Scientist: The target is a bacterial FMN reductase: MKIIGLSGSIAGNKTRIAVNYTLKKIKELSPEMEVELVDLADYNMEFSDGRDYRDYTGDTKKLIEKLIQADAYVIGTPTYQSSIPGVLKNVFDLLPVDSFKDKVISIISTAGSEKHYLSAEYQLKPILYYMKAIVVPKYVFLEDKHYRAGEIVADEISFRLERLAQDTLDSIDSYKILLQRKEDSYDF

The starting minibinder is: GEREFKTLDEIVDFLIDELGIDDPQDQYYIYLEAVERSGYSMLTNKESGISEDTVREVAEEFR

This is the structural model for those sequences.
Amino acid sequence: MKIIGLSGSIAGNKTRIAVNYTLKKIKELSPEMEVELVDLADYNMEFSDGRDYRDYTGDTKKLIEKLIQADAYVIGTPTYQSSIPGVLKNVFDLLPVDSFKDKVISIISTAGSEKHYLSAEYQLKPILYYMKAIVVPKYVFLEDKHYRAGEIVADEISFRLERLAQDTLDSIDSYKILLQRKEDSYDF
Amino acid sequence: GEREFKTLDEIVDFLIDELGIDDPQDQYYIYLEAVERSGYSMLTNKESGISEDTVREVAEEFR
Repeated sequence: MKIIGLSGSIAGNKTRIAVNYTLKKIKELSPEMEVELVDLADYNMEFSDGRDYRDYTGDTKKLIEKLIQADAYVIGTPTYQSSIPGVLKNVFDLLPVDSFKDKVISIISTAGSEKHYLSAEYQLKPILYYMKAIVVPKYVFLEDKHYRAGEIVADEISFRLERLAQDTLDSIDSYKILLQRKEDSYDF
Repeated sequence: GEREFKTLDEIVDFLIDELGIDDPQDQYYIYLEAVERSGYSMLTNKESGISEDTVREVAEEFR
């Protein structure tokens, strides 16, 4: 079972920090889980032109191949112009539409101020629902004030990220039961 | 009814057998909303359950 934490920012490190913190808590709660941080800032991505991802080369193909292999995701997104960054939207444009089908996704949202706390609800979740993901309903929202010197320093935020890690694992376990019941109903 | 469900399997049996809801994604979201409204988790609170009326109400809203 592999969980990828996807950091959807290429500027700064706040989104990456929150995603990585959550992955570490997932690993602590479930030591058998394979976790990997994937940071978009480490990739030189091409814009989607509607072709199949296999027709690309380099970082574009490598990133999409890596993402497809995961069984679940923690997606972190900053807020750019009241929405997700174009670079993150581009990753979704490159993925096959059913790449997230029946896979659990939890969300971390970062912004400069609390005014954007609903951005993930209205701008990210609809994309994930369209791609048939199993979205963990409660996400964690972080602001600049929750960090100091590259670290999360607000205890209430750390607690919420730890809860998100547990919610991610609980959703994986619960949804597996539902899928198994459906497969069993086919008399396989 | 006044029936209470104490396990995920009981709720899913009800959704399938009595309401005809057999899609796993619909079942997942109905289950989570019913748990939230009841203030309980089937994973952590085994002494109480979720009422049939709550599950039925949530399922109707998802339909």

Every structure and outcome here reflects a model's prediction, and none is a laboratory measurement.

The first step pairs V12->A, in the binder's first helix, with S41->T, in a loop. How does it fare?

Colleague: The pair is predicted to improve binding. V12 lay against the target's L178 and R181, and the smaller alanine keeps only R181. S41 had no consistent partner, while threonine just grazes the target's D167. Either edit could be responsible, and both carry forward.

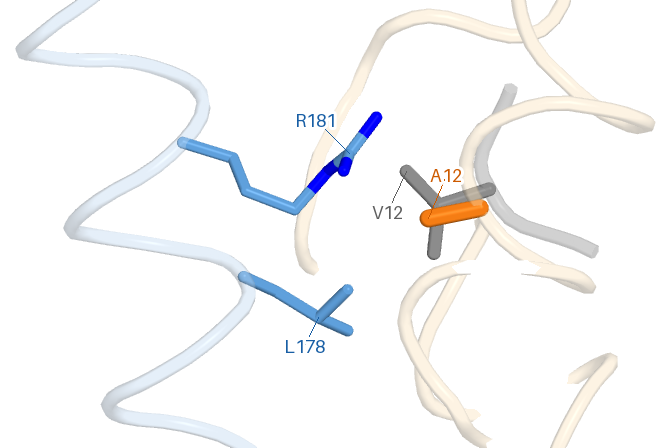
V12->A beside the target's L178 and R181, with the old side chain in gray, the new one in orange and target residues in blue. Throughout, dashed lines are the polar contacts of just the one model drawn; some don't hold up in repeat predictions, and the text doesn't count them.

Scientist: What about L8->W, also in the first helix?

Colleague: It ranks far worse than the best design so far. Leucine nestles against the target's S174, I177 and L178. Tryptophan keeps the latter two and hydrogen bonds to the backbone of S174, but the binder's Y28 loses its hold on L178. The bulky ring may disturb the neighboring packing, so leucine stays.

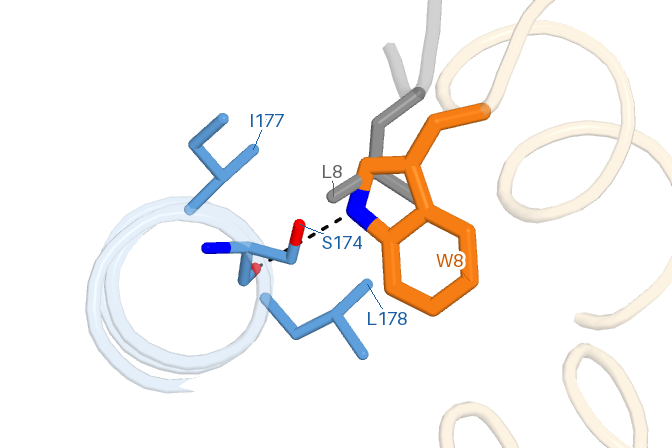
L8->W with the target's S174, I177 and L178.

Scientist: And L8->N together with Y28->H, in the second helix?

Colleague: That is expected to reduce affinity sharply. Asparagine hydrogen bonds to the target's S174 but gives up the greasy contacts with I177 and L178. Histidine still meets the target's I134, Y175 and L178, yet loses S174 and the hydrogen bond tyrosine made to S171. Both edits bring more polar groups to a largely hydrophobic surface, though their effects can't be separated. Neither is kept.

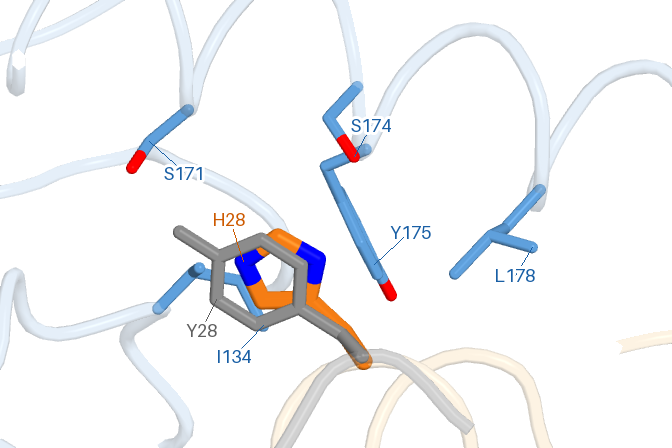
Y28->H among the target's I134, S171, S174, Y175 and L178.

Scientist: How does A12->W do?

Colleague: It scores far below the best design so far. Alanine sat against the target's R181, whereas with tryptophan the model can't place the binder reliably. There are no new contacts to trust, but lack of room is a reasonable guess. Alanine remains.

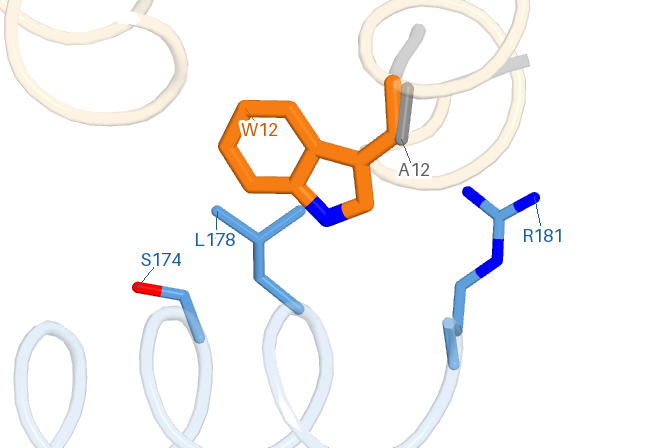
A12->W near the target's S174, L178 and R181.

Scientist: Back at position 8, what does L8->F do?

Colleague: It is predicted to impair binding severely and is dropped. The binding arrangement becomes uncertain, so I can't say what replaces leucine's contacts with the target's S174, I177 and L178. Since tryptophan also fared poorly, this spot seems to suit a branched aliphatic side chain more than a rigid ring.

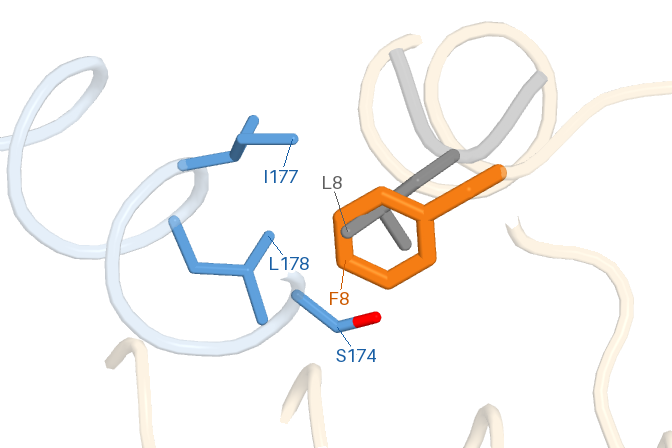
L8->F alongside the target's S174, I177 and L178.

Scientist: What happens with M42->F, in the binder's loop?

Colleague: Predicted binding is essentially unchanged. Methionine rests on the target's D170, and phenylalanine reaches D167 as well. Acidic side chains offer a nonpolar ring little, which may be why the extra contact brings no gain. The design keeps methionine.

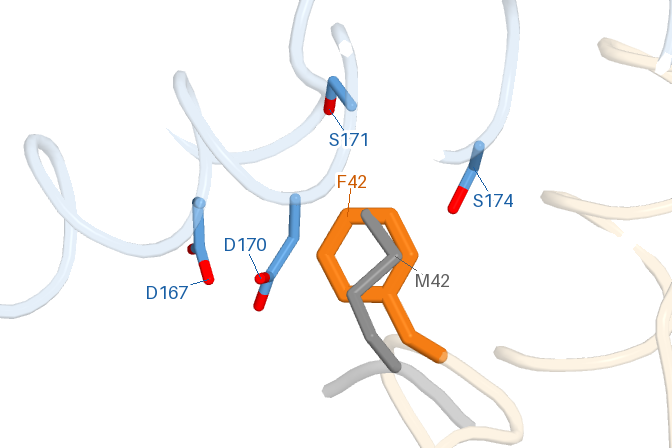
M42->F by the target's D167, D170, S171 and S174.

Scientist: And Q25->L, in the second helix?

Colleague: That is predicted to diminish binding. Glutamine hydrogen bonds to the target's D102 and the backbone of K132 while lying against I134 and Y175. Leucine touches K132 and I134, but its side chain can't form hydrogen bonds, and the Y175 contact goes too. Those polar partners probably need a polar match, so glutamine stays.

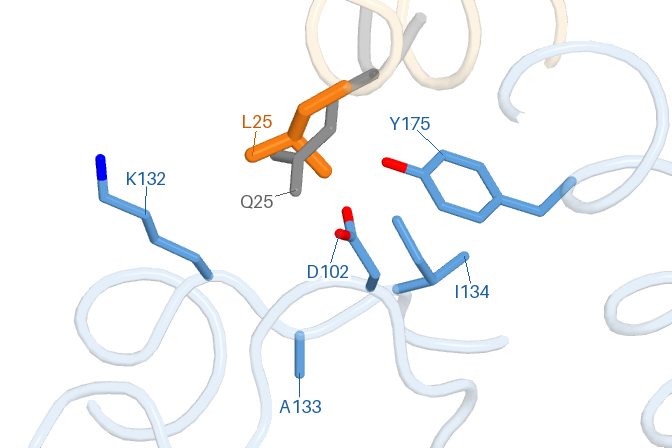
Q25->L with the target's D102, K132, A133, I134 and Y175.

Scientist: How about L43->S, in the loop?

Colleague: This one ranks better and joins the best design so far. Leucine had no lasting contact with the target, and serine only brushes its Q166 and D170. Meanwhile the target's L178 gains the binder's Q27 as a partner and loses Y28. A small polar residue may suit these polar surroundings, but such faint contacts don't really explain the gain.

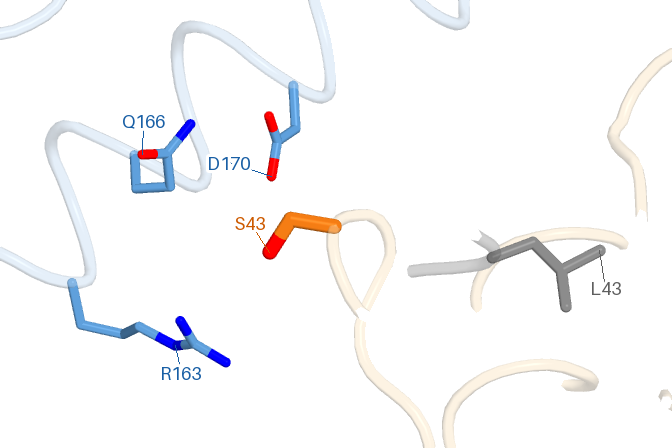
L43->S near the target's R163, Q166 and D170, with the old binder superimposed on the new pose.

Scientist: What does D9->V do in the first helix?

Colleague: It is expected to reduce affinity. Aspartate forms a salt bridge with the target's R181, while valine only skims I177 and R181. The binder's L8 also slips off I177, and A12 off R181. Some contacts appear elsewhere, including one between the binder's Y29 and the target's I134, but they apparently don't make up for the lost charge pairing. Aspartate is retained.

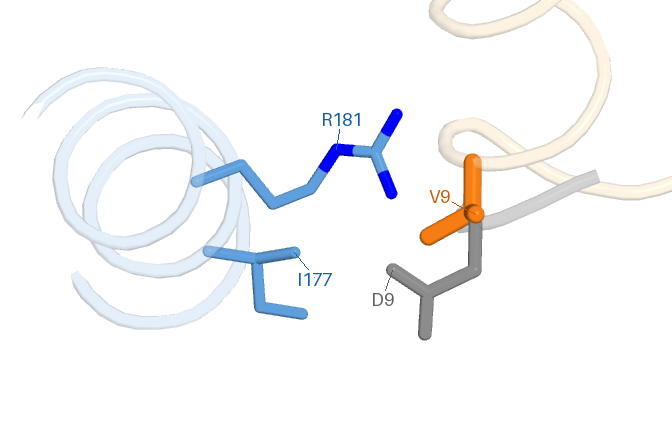
D9->V next to the target's I177 and R181.

Scientist: And A12->Y combined with D22->Y, in the loop between the first two helices?

Colleague: Together they score far below the best design so far and are discarded. Previously A12 met the target's R181, and D22 made a backbone hydrogen bond with its K182. Now no dependable arrangement emerges. A large ring at position 12 echoes the tryptophan result, so this says little about D22 alone.

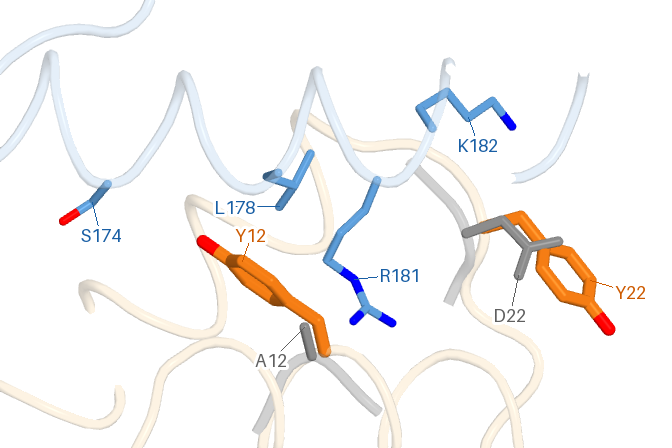
A12->Y and D22->Y near the target's S174, L178, R181 and K182.

Scientist: What comes of Y29->F, in the second helix?

Colleague: It is predicted to impair binding greatly. Tyrosine leans on the target's Y129 and hydrogen bonds to the backbone of A133 and V135. Phenylalanine keeps the Y129 contact but loses those bonds, and the salt bridge from the binder's E36 to the target's K138 disappears too. Only a hydroxyl has been removed, which suggests it anchors the helix to this target loop. Tyrosine stays.

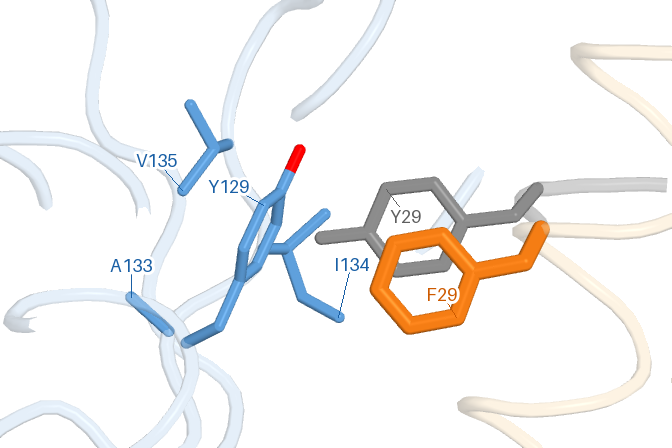
Y29->F with the target's Y129, A133, I134 and V135.

Scientist: And the same swap next door, Y28->F?

Colleague: Here it is predicted to boost binding, and it carries forward. The hydrogen bond to the target's S171 goes, but the ring still lies against I134, S171 and Y175 and adds S174. The binder's D22 also gains a salt bridge with the target's K182. Burying a hydroxyl means stripping away its water, and the bond to S171 may not have repaid that cost.

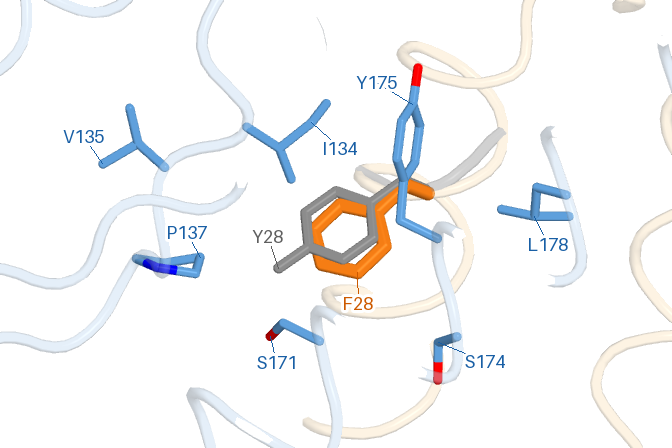
Y28->F among the target's I134, V135, P137, S171, S174, Y175 and L178.

Scientist: Further along that helix, how does E36->R fare?

Colleague: It ranks about level with the best design so far, so glutamate remains. The salt bridge with the target's K138 is lost, and arginine finds no stable partner. That bridge evidently contributes little, perhaps because water competes for both charges.

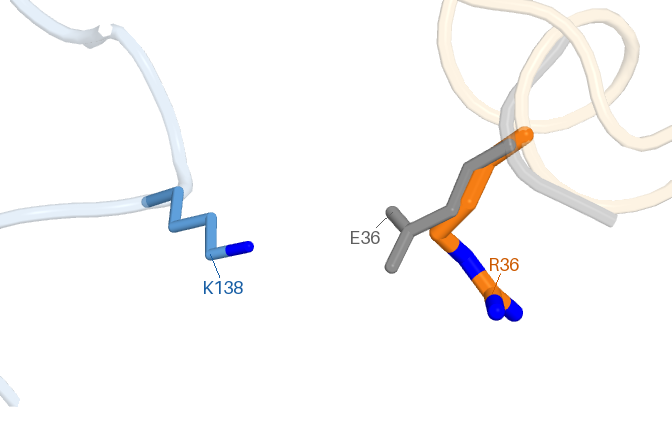
E36->R beside the target's K138.

Scientist: What about A12->L?

Colleague: That is expected to reduce affinity substantially. Leucine adds the target's L178 to alanine's contact with R181, and the binder's D9 gains a backbone hydrogen bond with R181. However, the salt bridge between the binder's D22 and the target's K182 breaks. Given the results with bulkier residues here, I infer that the space is tight and extra size shifts the fit. Alanine is kept.

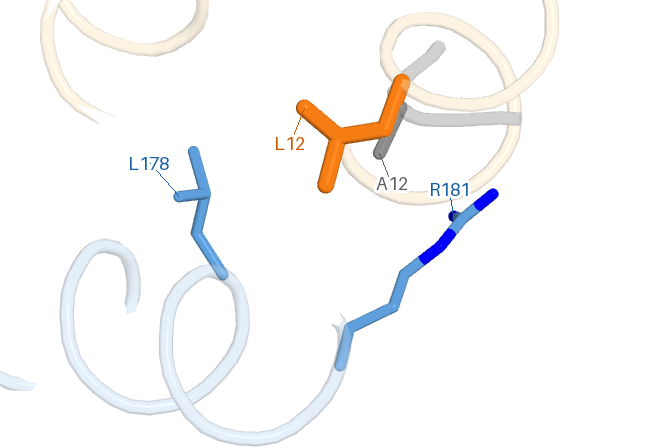
A12->L against the target's L178 and R181.

Scientist: How does F28->H turn out?

Colleague: It ranks far worse and isn't adopted. Histidine keeps phenylalanine's partners, adds the target's L178, and hydrogen bonds to S174 and the backbone of S171 and Y175. Yet the binder's Y29 loses its bond to the backbone of the target's V135. The new bonds may not offset that loss and the cost of burying a polar ring, which fits phenylalanine outranking tyrosine here.

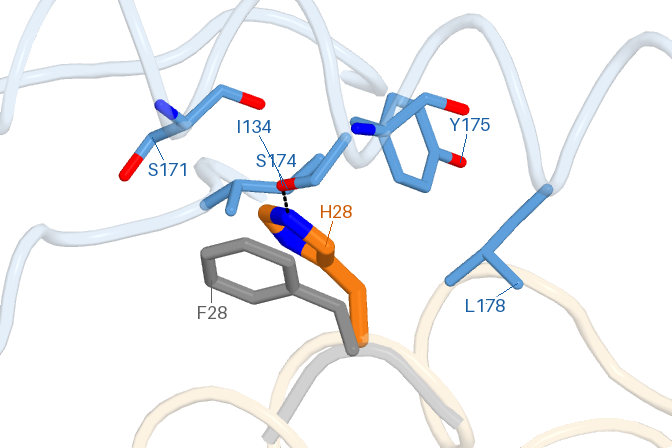
F28->H with the target's I134, S171, S174, Y175 and L178.

Scientist: And D13->L, in the first helix, together with F28->L?

Colleague: The combination is predicted to diminish binding markedly. At position 13, a salt bridge with the target's R181 becomes a simple nonpolar contact. At 28, leucine retains the target's I134, S174 and Y175 and trades S171 for L178. The binder's Y29 again lets go of the target's V135, while its A12 and Q27 lose contacts too. The missing charge, the missing ring or both could be to blame, and neither edit is kept.

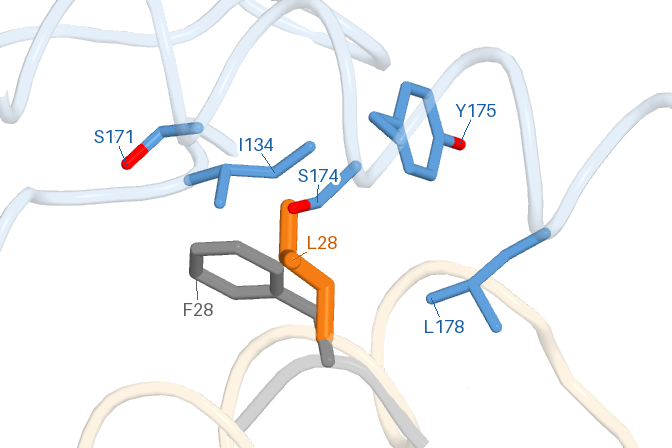
F28->L amid the target's I134, S171, S174, Y175 and L178.

Scientist: What about Q25->D with E36->Q?

Colleague: They score below the best design so far and are set aside. Aspartate stays against the target's I134 and Y175 and hydrogen bonds to Y175, but it loses glutamine's bonds to D102 and K132 and brings a negative charge close to D102. Q36 makes only glancing contact with the target's K138. Since losing that salt bridge mattered little before, position 25 is the likelier cause, though this pair doesn't isolate it.

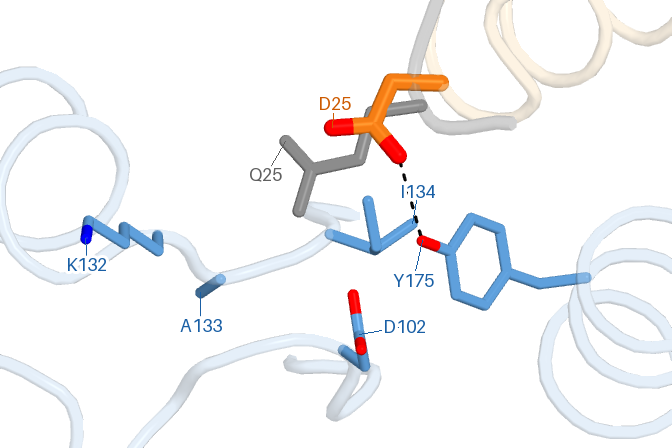
Q25->D near the target's D102, K132, A133, I134 and Y175.

Scientist: And L8->F along with Y29->I?

Colleague: That is predicted to impair binding heavily, and both edits are dropped. L8 had rested on the target's S174, I177 and L178, and Y29 had bonded to the backbone of its V135, but now the model settles on no trustworthy placement. Isoleucine lacks the hydroxyl for that bond. Still, L8->F had the same effect alone, so isoleucine's share is unknown.

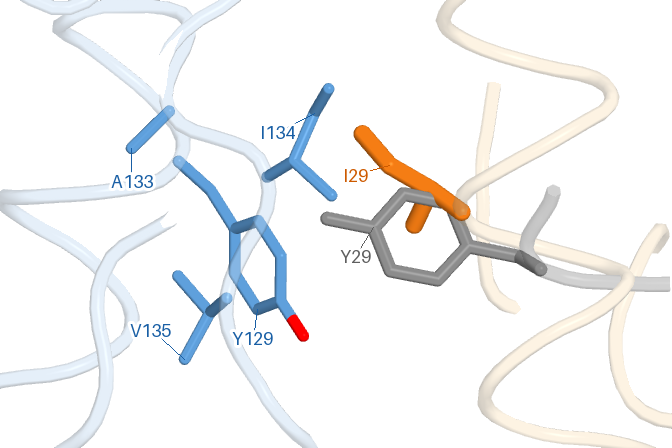
Y29->I by the target's Y129, A133, I134 and V135.

Scientist: Which design comes out best overall?

Colleague: The one carrying V12->A, Y28->F, S41->T and L43->S. It ranks far better than the starting design, and its interface is predicted with confidence.

Its sequence is: GEREFKTLDEIADFLIDELGIDDPQDQFYIYLEAVERSGYTMSTNKESGISEDTVREVAEEFR

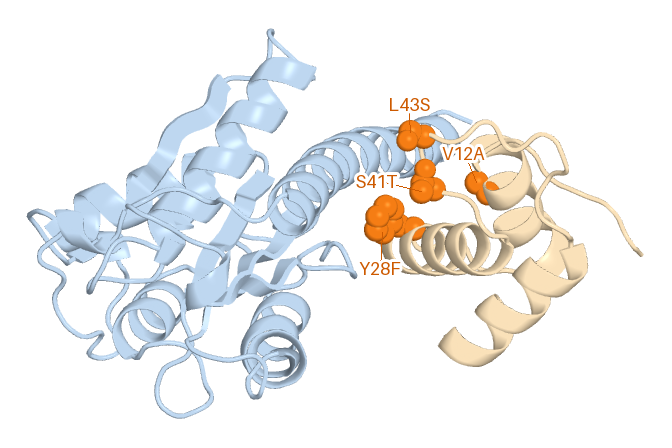
The final complex, with the target in pale blue, the binder in pale orange and side chains that differ from the start as orange spheres.

Scientist: So what does this target want from a binder?

Colleague: The predictions favor close nonpolar packing along the target helix running from S171 to K182. That means leucine at binder position 8, against S174, I177 and L178, and phenylalanine at 28, between that helix and the target's I134. Position 12 does best small, as alanine. The binder's P24 and L32 also supply packing, though neither was varied.

They also favor specific polar anchors. The binder's Y29 offers its hydroxyl to the target's backbone at V135, and Q25 bonds to the target's D102 and K132. An acidic residue at binder position 9 pairs with the target's R181. The binder's D13 and D22 form salt bridges too, but neither was changed alone. Positions 36 and 42 look more tolerant, and serine is preferred to leucine at 43.

The things to avoid are aromatic rings at 8, bulk at 12, histidine at 28, loss of the hydroxyl at 29, a greasy residue at 9 or 25, and probably a negative charge facing the target's D102. Added contacts alone are a poor guide to predicted affinity, especially when they come at the expense of an existing anchor.